A tryptophan in a loop, flanked by glutamates and an arginine, was the landmark of this site on a short chain dehydrogenase from Gammaproteobacteria. The site also included glycine-rich loops and a helical surface rich in methionine. All structures and binding outcomes described here were predicted by computation, and none came from an assay.

Target sequence: MSGIVQDKVVLVTGAAGGIGRAASEIFAREGAKVVVSDLQEDNGQETVELIEKAGGDATFIRCDVSKAADVESLVQQTVATYGHLDCAYNNAGVEGEWTRIHECTEENFDFNYNINLKGVFLCIKYQVTQFLAQKSPGAIVSTASIAGLVGSKNAGAYVAAKHGVVGLTKTAALEYATKGIRVNAVCPGVIRTPMLERMLEGKPQMEAAMLGFEPIGRFGAPSEIGEAAVWLCSDNASFVTGHAMVVDGGAIAC

Starting minibinder, 63 residues: SSAEELRKRYFPNPDGPALAGIIMVLFRLLEQNKGDPEFRKEIKEMLSKILPSPKTIEHLKRL

Predicted structure:
Amino acid sequence: MSGIVQDKVVLVTGAAGGIGRAASEIFAREGAKVVVSDLQEDNGQETVELIEKAGGDATFIRCDVSKAADVESLVQQTVATYGHLDCAYNNAGVEGEWTRIHECTEENFDFNYNINLKGVFLCIKYQVTQFLAQKSPGAIVSTASIAGLVGSKNAGAYVAAKHGVVGLTKTAALEYATKGIRVNAVCPGVIRTPMLERMLEGKPQMEAAMLGFEPIGRFGAPSEIGEAAVWLCSDNASFVTGHAMVVDGGAIAC
Amino acid sequence: SSAEELRKRYFPNPDGPALAGIIMVLFRLLEQNKGDPEFRKEIKEMLSKILPSPKTIEHLKRL
Repeated sequence: MSGIVQDKVVLVTGAAGGIGRAASEIFAREGAKVVVSDLQEDNGQETVELIEKAGGDATFIRCDVSKAADVESLVQQTVATYGHLDCAYNNAGVEGEWTRIHECTEENFDFNYNINLKGVFLCIKYQVTQFLAQKSPGAIVSTASIAGLVGSKNAGAYVAAKHGVVGLTKTAALEYATKGIRVNAVCPGVIRTPMLERMLEGKPQMEAAMLGFEPIGRFGAPSEIGEAAVWLCSDNASFVTGHAMVVDGGAIAC
Repeated sequence: SSAEELRKRYFPNPDGPALAGIIMVLFRLLEQNKGDPEFRKEIKEMLSKILPSPKTIEHLKRL
């Protein structure tokens, strides 16, 4: 039975939990060999164990995406482990501090910049370098956010970084289109996570209020973002490049 | 340092980087419920648990 990314070698960052874990499991379900990358080694190995238990093939490689040497080494180790690179999902990110812009510290701005934007830049840089060296097609997907497309009060540093991810996506897509390298972003809305589940236990009125912003009437699952990322990496998305794909239950359509 | 404190708060998070949507909705609920101090208190408690930085907590006190 052939999956939509059968035999592809896939590198996923931020893969120790949440969206990245879900995407890694879906990549493996769909036939990929998965490099699970994160700064959190124990949780990253748990993702590998989940994939292996389901009959998939995965390896953990630690990486701090804000460090160029780590990202270059991550790509090199991926190739050393599985022979080449076919696609990547750049999902690592952080929220930082949320304040009004005039109270946002330079330290918080740099924290967001270094991880959410520079980290994606470094990933794209070394992934494209590898595709060009391989003389092969490739696909890159990065996790932006609906905050990469619209503003949000109290989130200036985060919003700036996520808008920058969308900008890098469009630019890299144009630069490498003739090389068969597609570059896209996913823009998640509100995703149900274990932390949200714990916070909403016994609070149906709070949950109902939060759902007032979701036209579809529920929060998304991490796997629903993962499905989009996997599809964008697959040959089924062969004419999709430079796209910021919104997966938000309709939240920013109105 | 502030940067060191930020890294400590956000890197042991097992949920990964998927919390921004939740935070955005909670801040929007604060905007929509200016006349309900008990509900605002509950929202602020949730935000303080997700975003425990002193700067964010000071900001929440002024909202």

The binder had four helices. Helix 1 lay against target L39 and F111, helix 2 ran past the landmark W98 to target F213, helix 3 covered target M199 and M206, and helix 4 followed the W98 loop. Each design was made from the current lead and compared with it.

## Design 1: positions 11, 12, 27 and 59

Four substitutions, F to E at position 11, P to K at 12, F to Y at 27 and H to Y at 59, improved predicted binding. Both new tyrosines kept their predecessors' contacts and added hydrogen bonds to the target backbone, Y27 at W98 and Y59 at R100. Binder Y59 also reached target E103. In helix 1, E11 gave up packing against target L39 and I115, while K12 made a backbone hydrogen bond to target Q40. The tyrosine hydroxyls plausibly suited the loop's available backbone, although no substitution was isolated. This became the current lead.

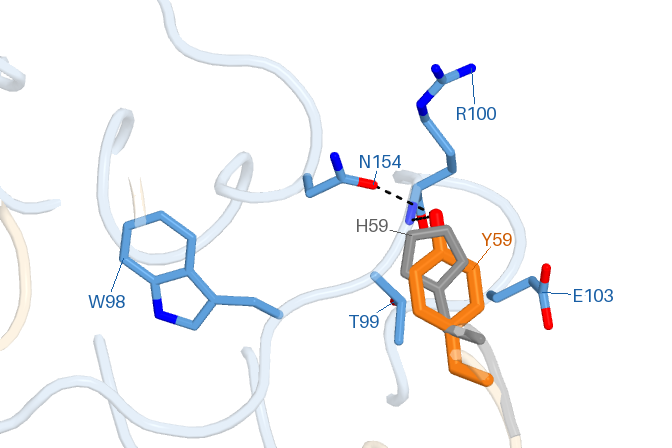
H to Y at binder position 59, with the old side chain gray, the new one orange, and target T99, R100, E103 and N154 blue. In every panel, a dashed line is a polar contact in that particular model; the text follows the consensus of the predictions, so the two can differ.

## Design 2: positions 15 and 24

Predicted binding was essentially unchanged by D to E at position 15 with M to R at 24. The longer E15, in a binder loop, reached target T193. In helix 2, R24 exchanged nonpolar contacts with target I146 and A147 for a hydrogen bond to S152. Gains and losses may have balanced, and the current lead stayed.

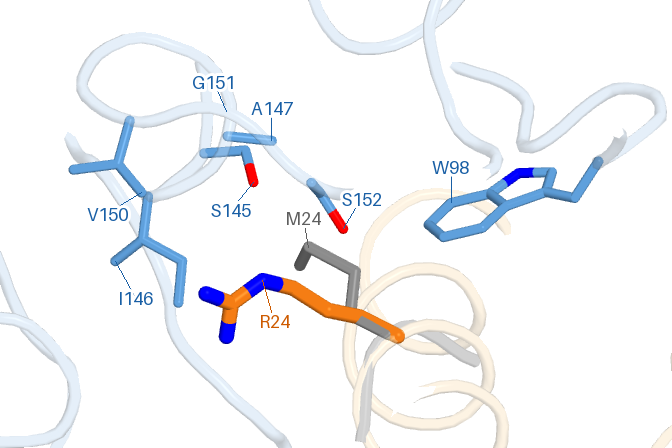
M to R at binder position 24, among target W98, I146, A147 and S152.

## Design 3: positions 24 and 55

Pairing M to R at position 24 with K to Q at 55 had a positive predicted effect. Binder R24 again lay against target W98 and hydrogen-bonded to S152. In helix 4, Q55 lost the lysine's contact with target T105 and found no steady partner. The contacts did not explain why this pair outranked the previous one. Both substitutions were carried forward.

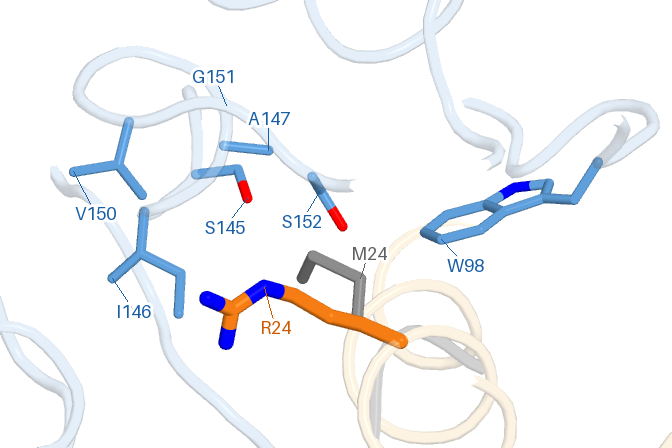
M to R at binder position 24, beside target W98, I146 and S152.

## Design 4: positions 15 and 24

With D to P at position 15 and R to Y at 24, the design ranked far lower. Binder Y24 still met target W98 and S152 but lacked the hydrogen bond, and binder P15 touched target G93 instead of T193. A stiffened loop or a bulky ring could have been responsible. Neither was kept.

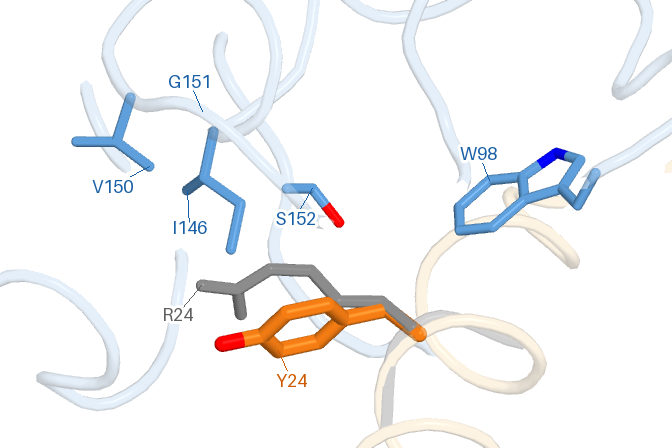
R to Y at binder position 24, near target W98 and S152.

## Design 5: positions 6, 17, 20 and 26

Combining L to A at position 6, P to D at 17, A to Y at 20 and L to I at 26 greatly reduced predicted binding. Binder A6 retained target F111 but lost G96, E97 and N108, and binder I26 only grazed target M210. Binder D17 gained polar bonds to target G93, Y158 and K162, while the much larger Y20 hydrogen-bonded to target S152. Lost packing or crowding may have outweighed the new bonds, and the set was dropped.

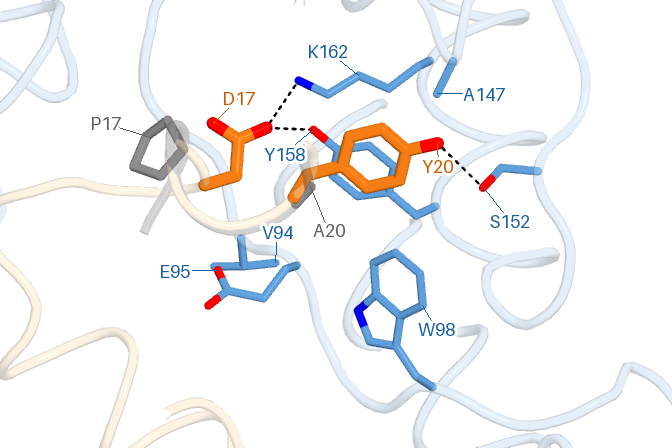
P to D at binder position 17 and A to Y at 20, with target W98, S152, Y158 and K162.

## Design 6: position 21

On its own, G to Y at position 21 had a strongly negative predicted effect. The helix 2 glycine had just brushed target G189 and V190, whereas tyrosine pressed against both and against S145 and P188. There was probably too little room for a ring, so the added contact may have reflected crowding. The glycine stayed.

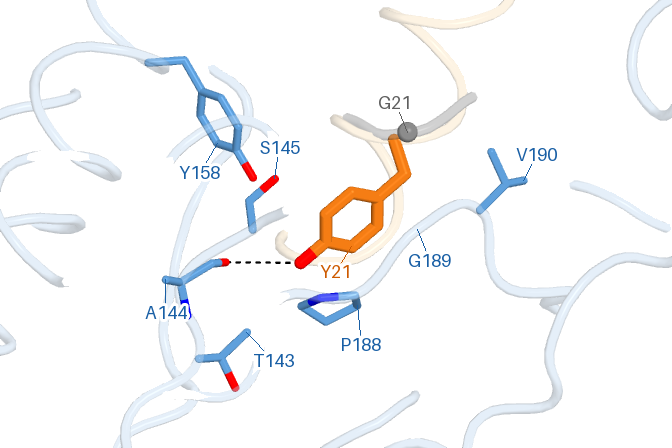
G to Y at binder position 21, with target S145, P188, G189 and V190.

## Design 7: position 15

Substituting D to R at position 15 reduced predicted binding. The aspartate had rested against target T193, but arginine only skimmed target G93, and binder R9 lost its salt bridge to target E95. A long, positive side chain may have unsettled this binder loop. The current lead was retained.

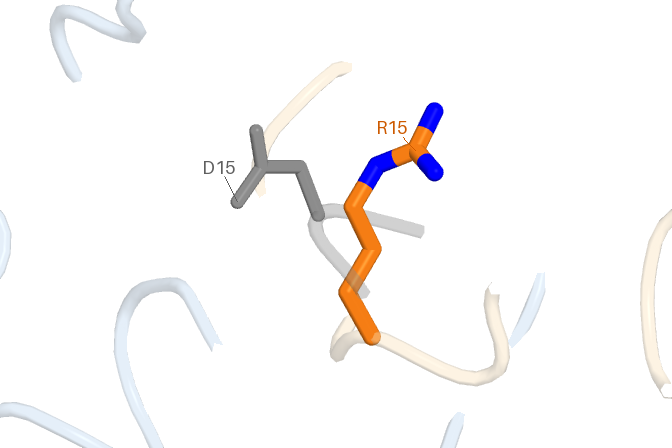
D to R at binder position 15, with the old binder laid onto the new pose and no target residue near enough to draw.

## Design 8: positions 9 and 59

The design carrying R to V at position 9 and Y to A at 59 ranked lower. Binder R9 had formed salt bridges with target E95 and E97 and a hydrogen bond to the G96 backbone, all of which valine lacked. Binder A59 kept only target T99, losing R100, E103 and N154. Either loss of polar contact around the W98 loop could have mattered, and both substitutions were discarded.

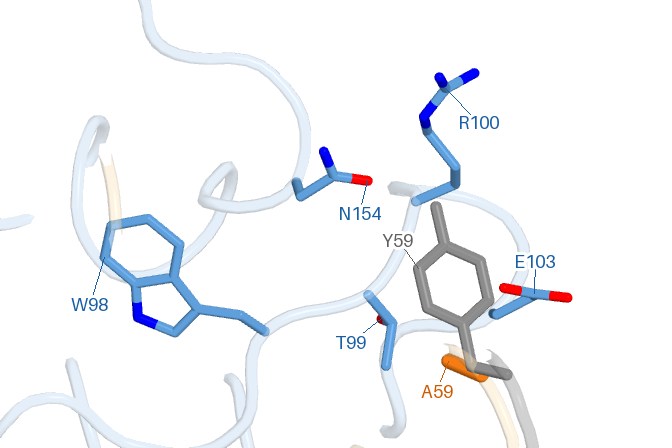
Y to A at binder position 59, with target T99, R100, E103 and N154.

## Design 9: positions 2, 24, 46 and 59

Predicted binding was reduced by S to E at position 2, R to K at 24, M to V at 46 and Y to M at 59. Binder E2 hydrogen-bonded to target T105 but brought negative charge close to E107. Binder K24 lost target S152, while binder V46 kept the methionine's partners. Binder M59, like alanine before it, held only target T99, again suggesting a role for the tyrosine without isolating it. None was carried forward.

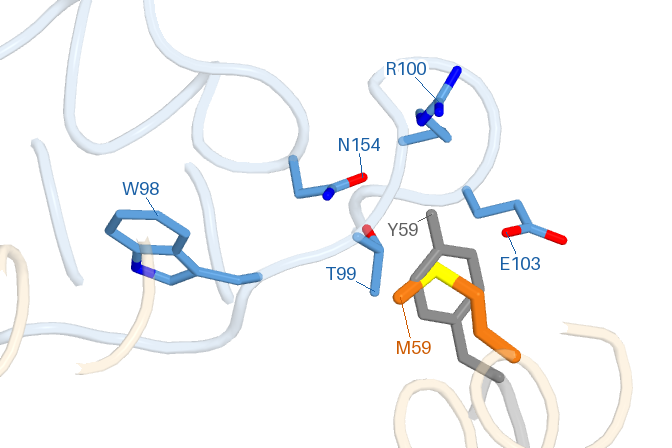
Y to M at binder position 59, beside target T99, R100, E103 and N154.

## Design 10: positions 7 and 29

Changing R to Q at position 7 and L to I at 29 left predicted binding about the same. Binder Q7 lost the salt bridge to target D64, but binder Y10 gained hydrogen bonds to D64 and the neighboring V65 backbone, perhaps compensating. Binder I29 covered target A209, M210 and F213, as leucine had. The current lead remained.

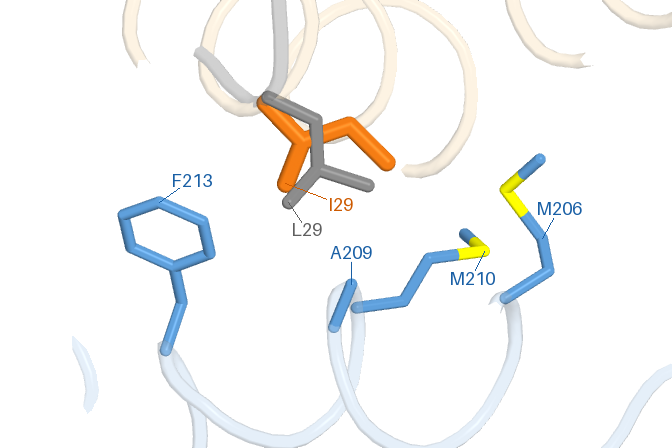
L to I at binder position 29, with target A209, M210 and F213.

## Design 11: position 17

The single substitution P to D at position 17 improved predicted binding. Proline, near the start of helix 2, had simply rested on target G93. Aspartate formed a salt bridge with target K162 and a hydrogen bond to Y158, and it also contacted V94 and E95. A backbone hydrogen bond to target G93 appeared too, plausibly because aspartate has the amide hydrogen that proline lacks. This became the current lead, and it suggested that the loss in design 5 arose from the other substitutions or their combination.

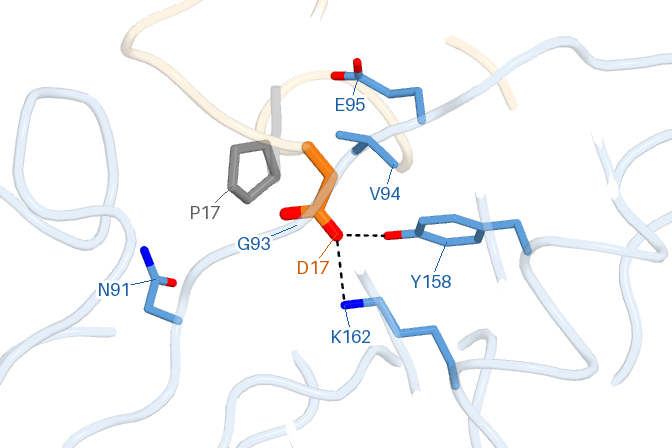
P to D at binder position 17, with target G93, Y158 and K162.

## Design 12: positions 6, 16, 42 and 50

Together, L to K at position 6, G to Q at 16, E to R at 42 and I to V at 50 sharply reduced predicted binding. Binder K6 lost target G96 and N108, and the charge reversal in helix 3 removed a salt bridge to target K203. Binder Q16 met target V94, while binder V50 still touched target M199. Misplaced charge or the loss of a flexible loop glycine could have contributed. The set was rejected.

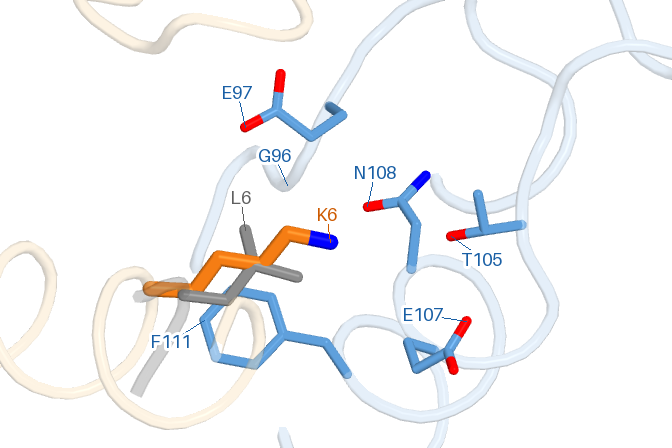
L to K at binder position 6, among target G96, E97, N108 and F111.

## Design 13: position 10

The predicted effect of Y to R at position 10 was neutral. Arginine's long chain preserved packing with target L39, V94, F111 and I115. It also formed a salt bridge to target D64, but binder R7 lost its own, so one bridge apparently just replaced another. The current lead kept its tyrosine.

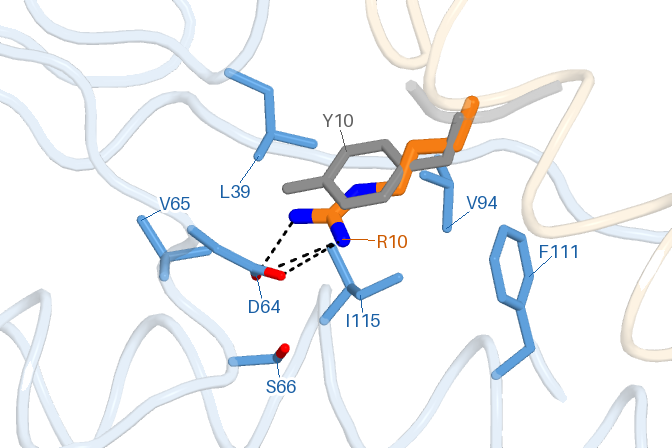
Y to R at binder position 10, with target L39, D64, V94, F111 and I115.

## Design 14: positions 2 and 12

After S to Y at position 2 and K to H at 12, the design ranked about level with the current lead. Binder Y2 added contact with target E97, T105 and E107 to no evident benefit. Binder H12 preserved the hydrogen bond to target Q40, as expected for a bond made through the backbone. Neither was adopted.

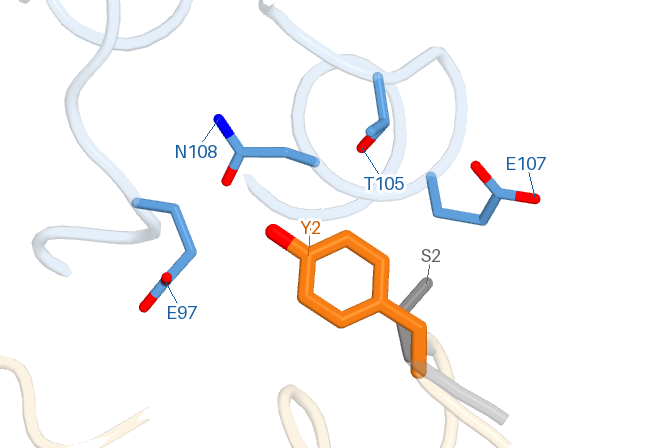
S to Y at binder position 2, near target E97, T105 and E107.

## Design 15: position 24

Predicted binding was unchanged by R to K at position 24. Lysine lay against target W98 and S152 without arginine's hydrogen bond, so that bond appeared dispensable here. This also made the lysine a less likely cause of the loss in design 9. The arginine stayed.

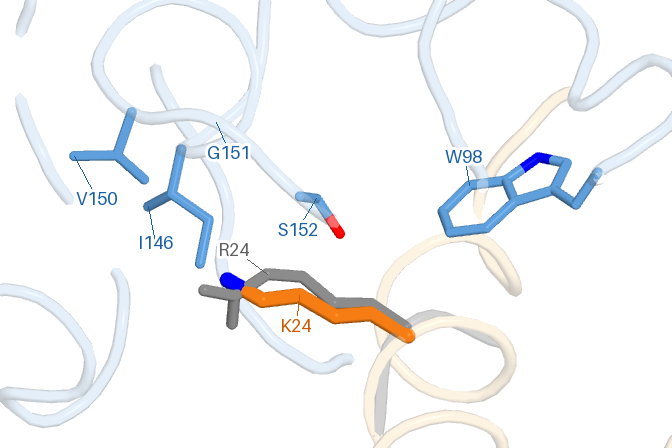
R to K at binder position 24, with target W98 and S152.

## Design 16: positions 6, 14, 16 and 31

The combination of L to V at position 6, P to S at 14, G to Y at 16 and E to Y at 31 ranked far lower. Binder V6 lost target G96 and N108. In the binder loop, S14 lost a backbone hydrogen bond to target G17, although Y16 gained a hydrogen bond to target D38. Binder Y31 traded salt bridges with target R100 and K153 for hydrogen bonds to R100 and N154. No single cause could be assigned, and none of these was kept.

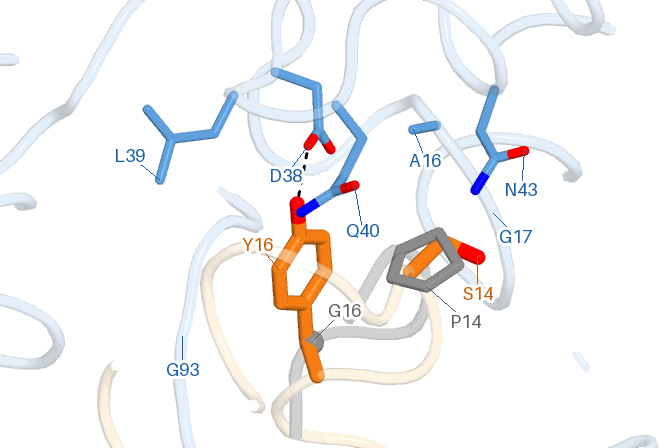
P to S at binder position 14 and G to Y at 16, with target A16, G17, D38 and N43.

## The resulting binder

Design 11 was the best overall and ranked far higher than the start. It carried the substitutions from designs 1, 3 and 11, giving binder E11, K12, D17, R24, Y27, Q55 and Y59.

Final sequence: SSAEELRKRYEKNPDGDALAGIIRVLYRLLEQNKGDPEFRKEIKEMLSKILPSPQTIEYLKRL

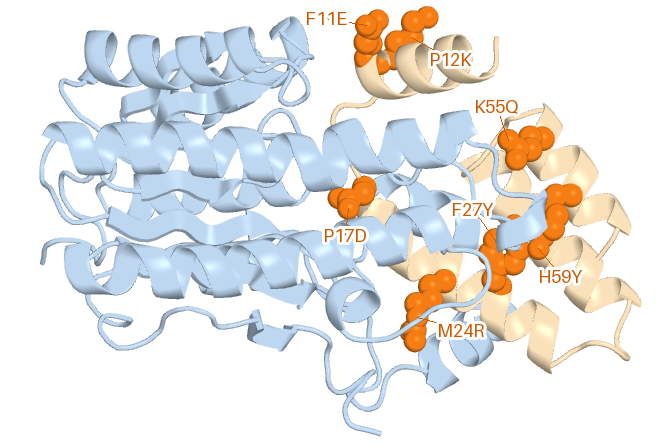
The whole final complex, with the target pale blue, the binder pale orange and side chains that differ from the start as orange spheres.

The clearest preference in the predictions was for aspartate at binder position 17, facing target Y158 and K162. With less certainty, because they changed in groups, the predictions favored tyrosines at binder positions 27 and 59 for bonding to the backbone of the W98 loop. Position 24 accepted a long, flexible side chain beside target W98, with arginine and lysine ranking alike.

Nonpolar packing made up much of the remaining modelled interface. Binder L6 and either tyrosine or arginine at position 10 covered target F111. Binder V25, L26, L29, F39 and M46 covered the target's methionine-rich surface and F213, though none was tested alone. Complementary charges paired binder R9 with target E97, binder E31 with target R100 and K153, and binder E42 with target K203.

The predictions disfavored a bulky ring at binder position 21 and arginine at 15, each tested alone. Designs that replaced binder L6, G16 or Y59, or removed the negative charge at 31 or 42, also ranked lower, always alongside other substitutions. Overall, the predictions favored keeping the nonpolar packing, matching the target's charges and backbone groups, and leaving glycine where space appeared tight.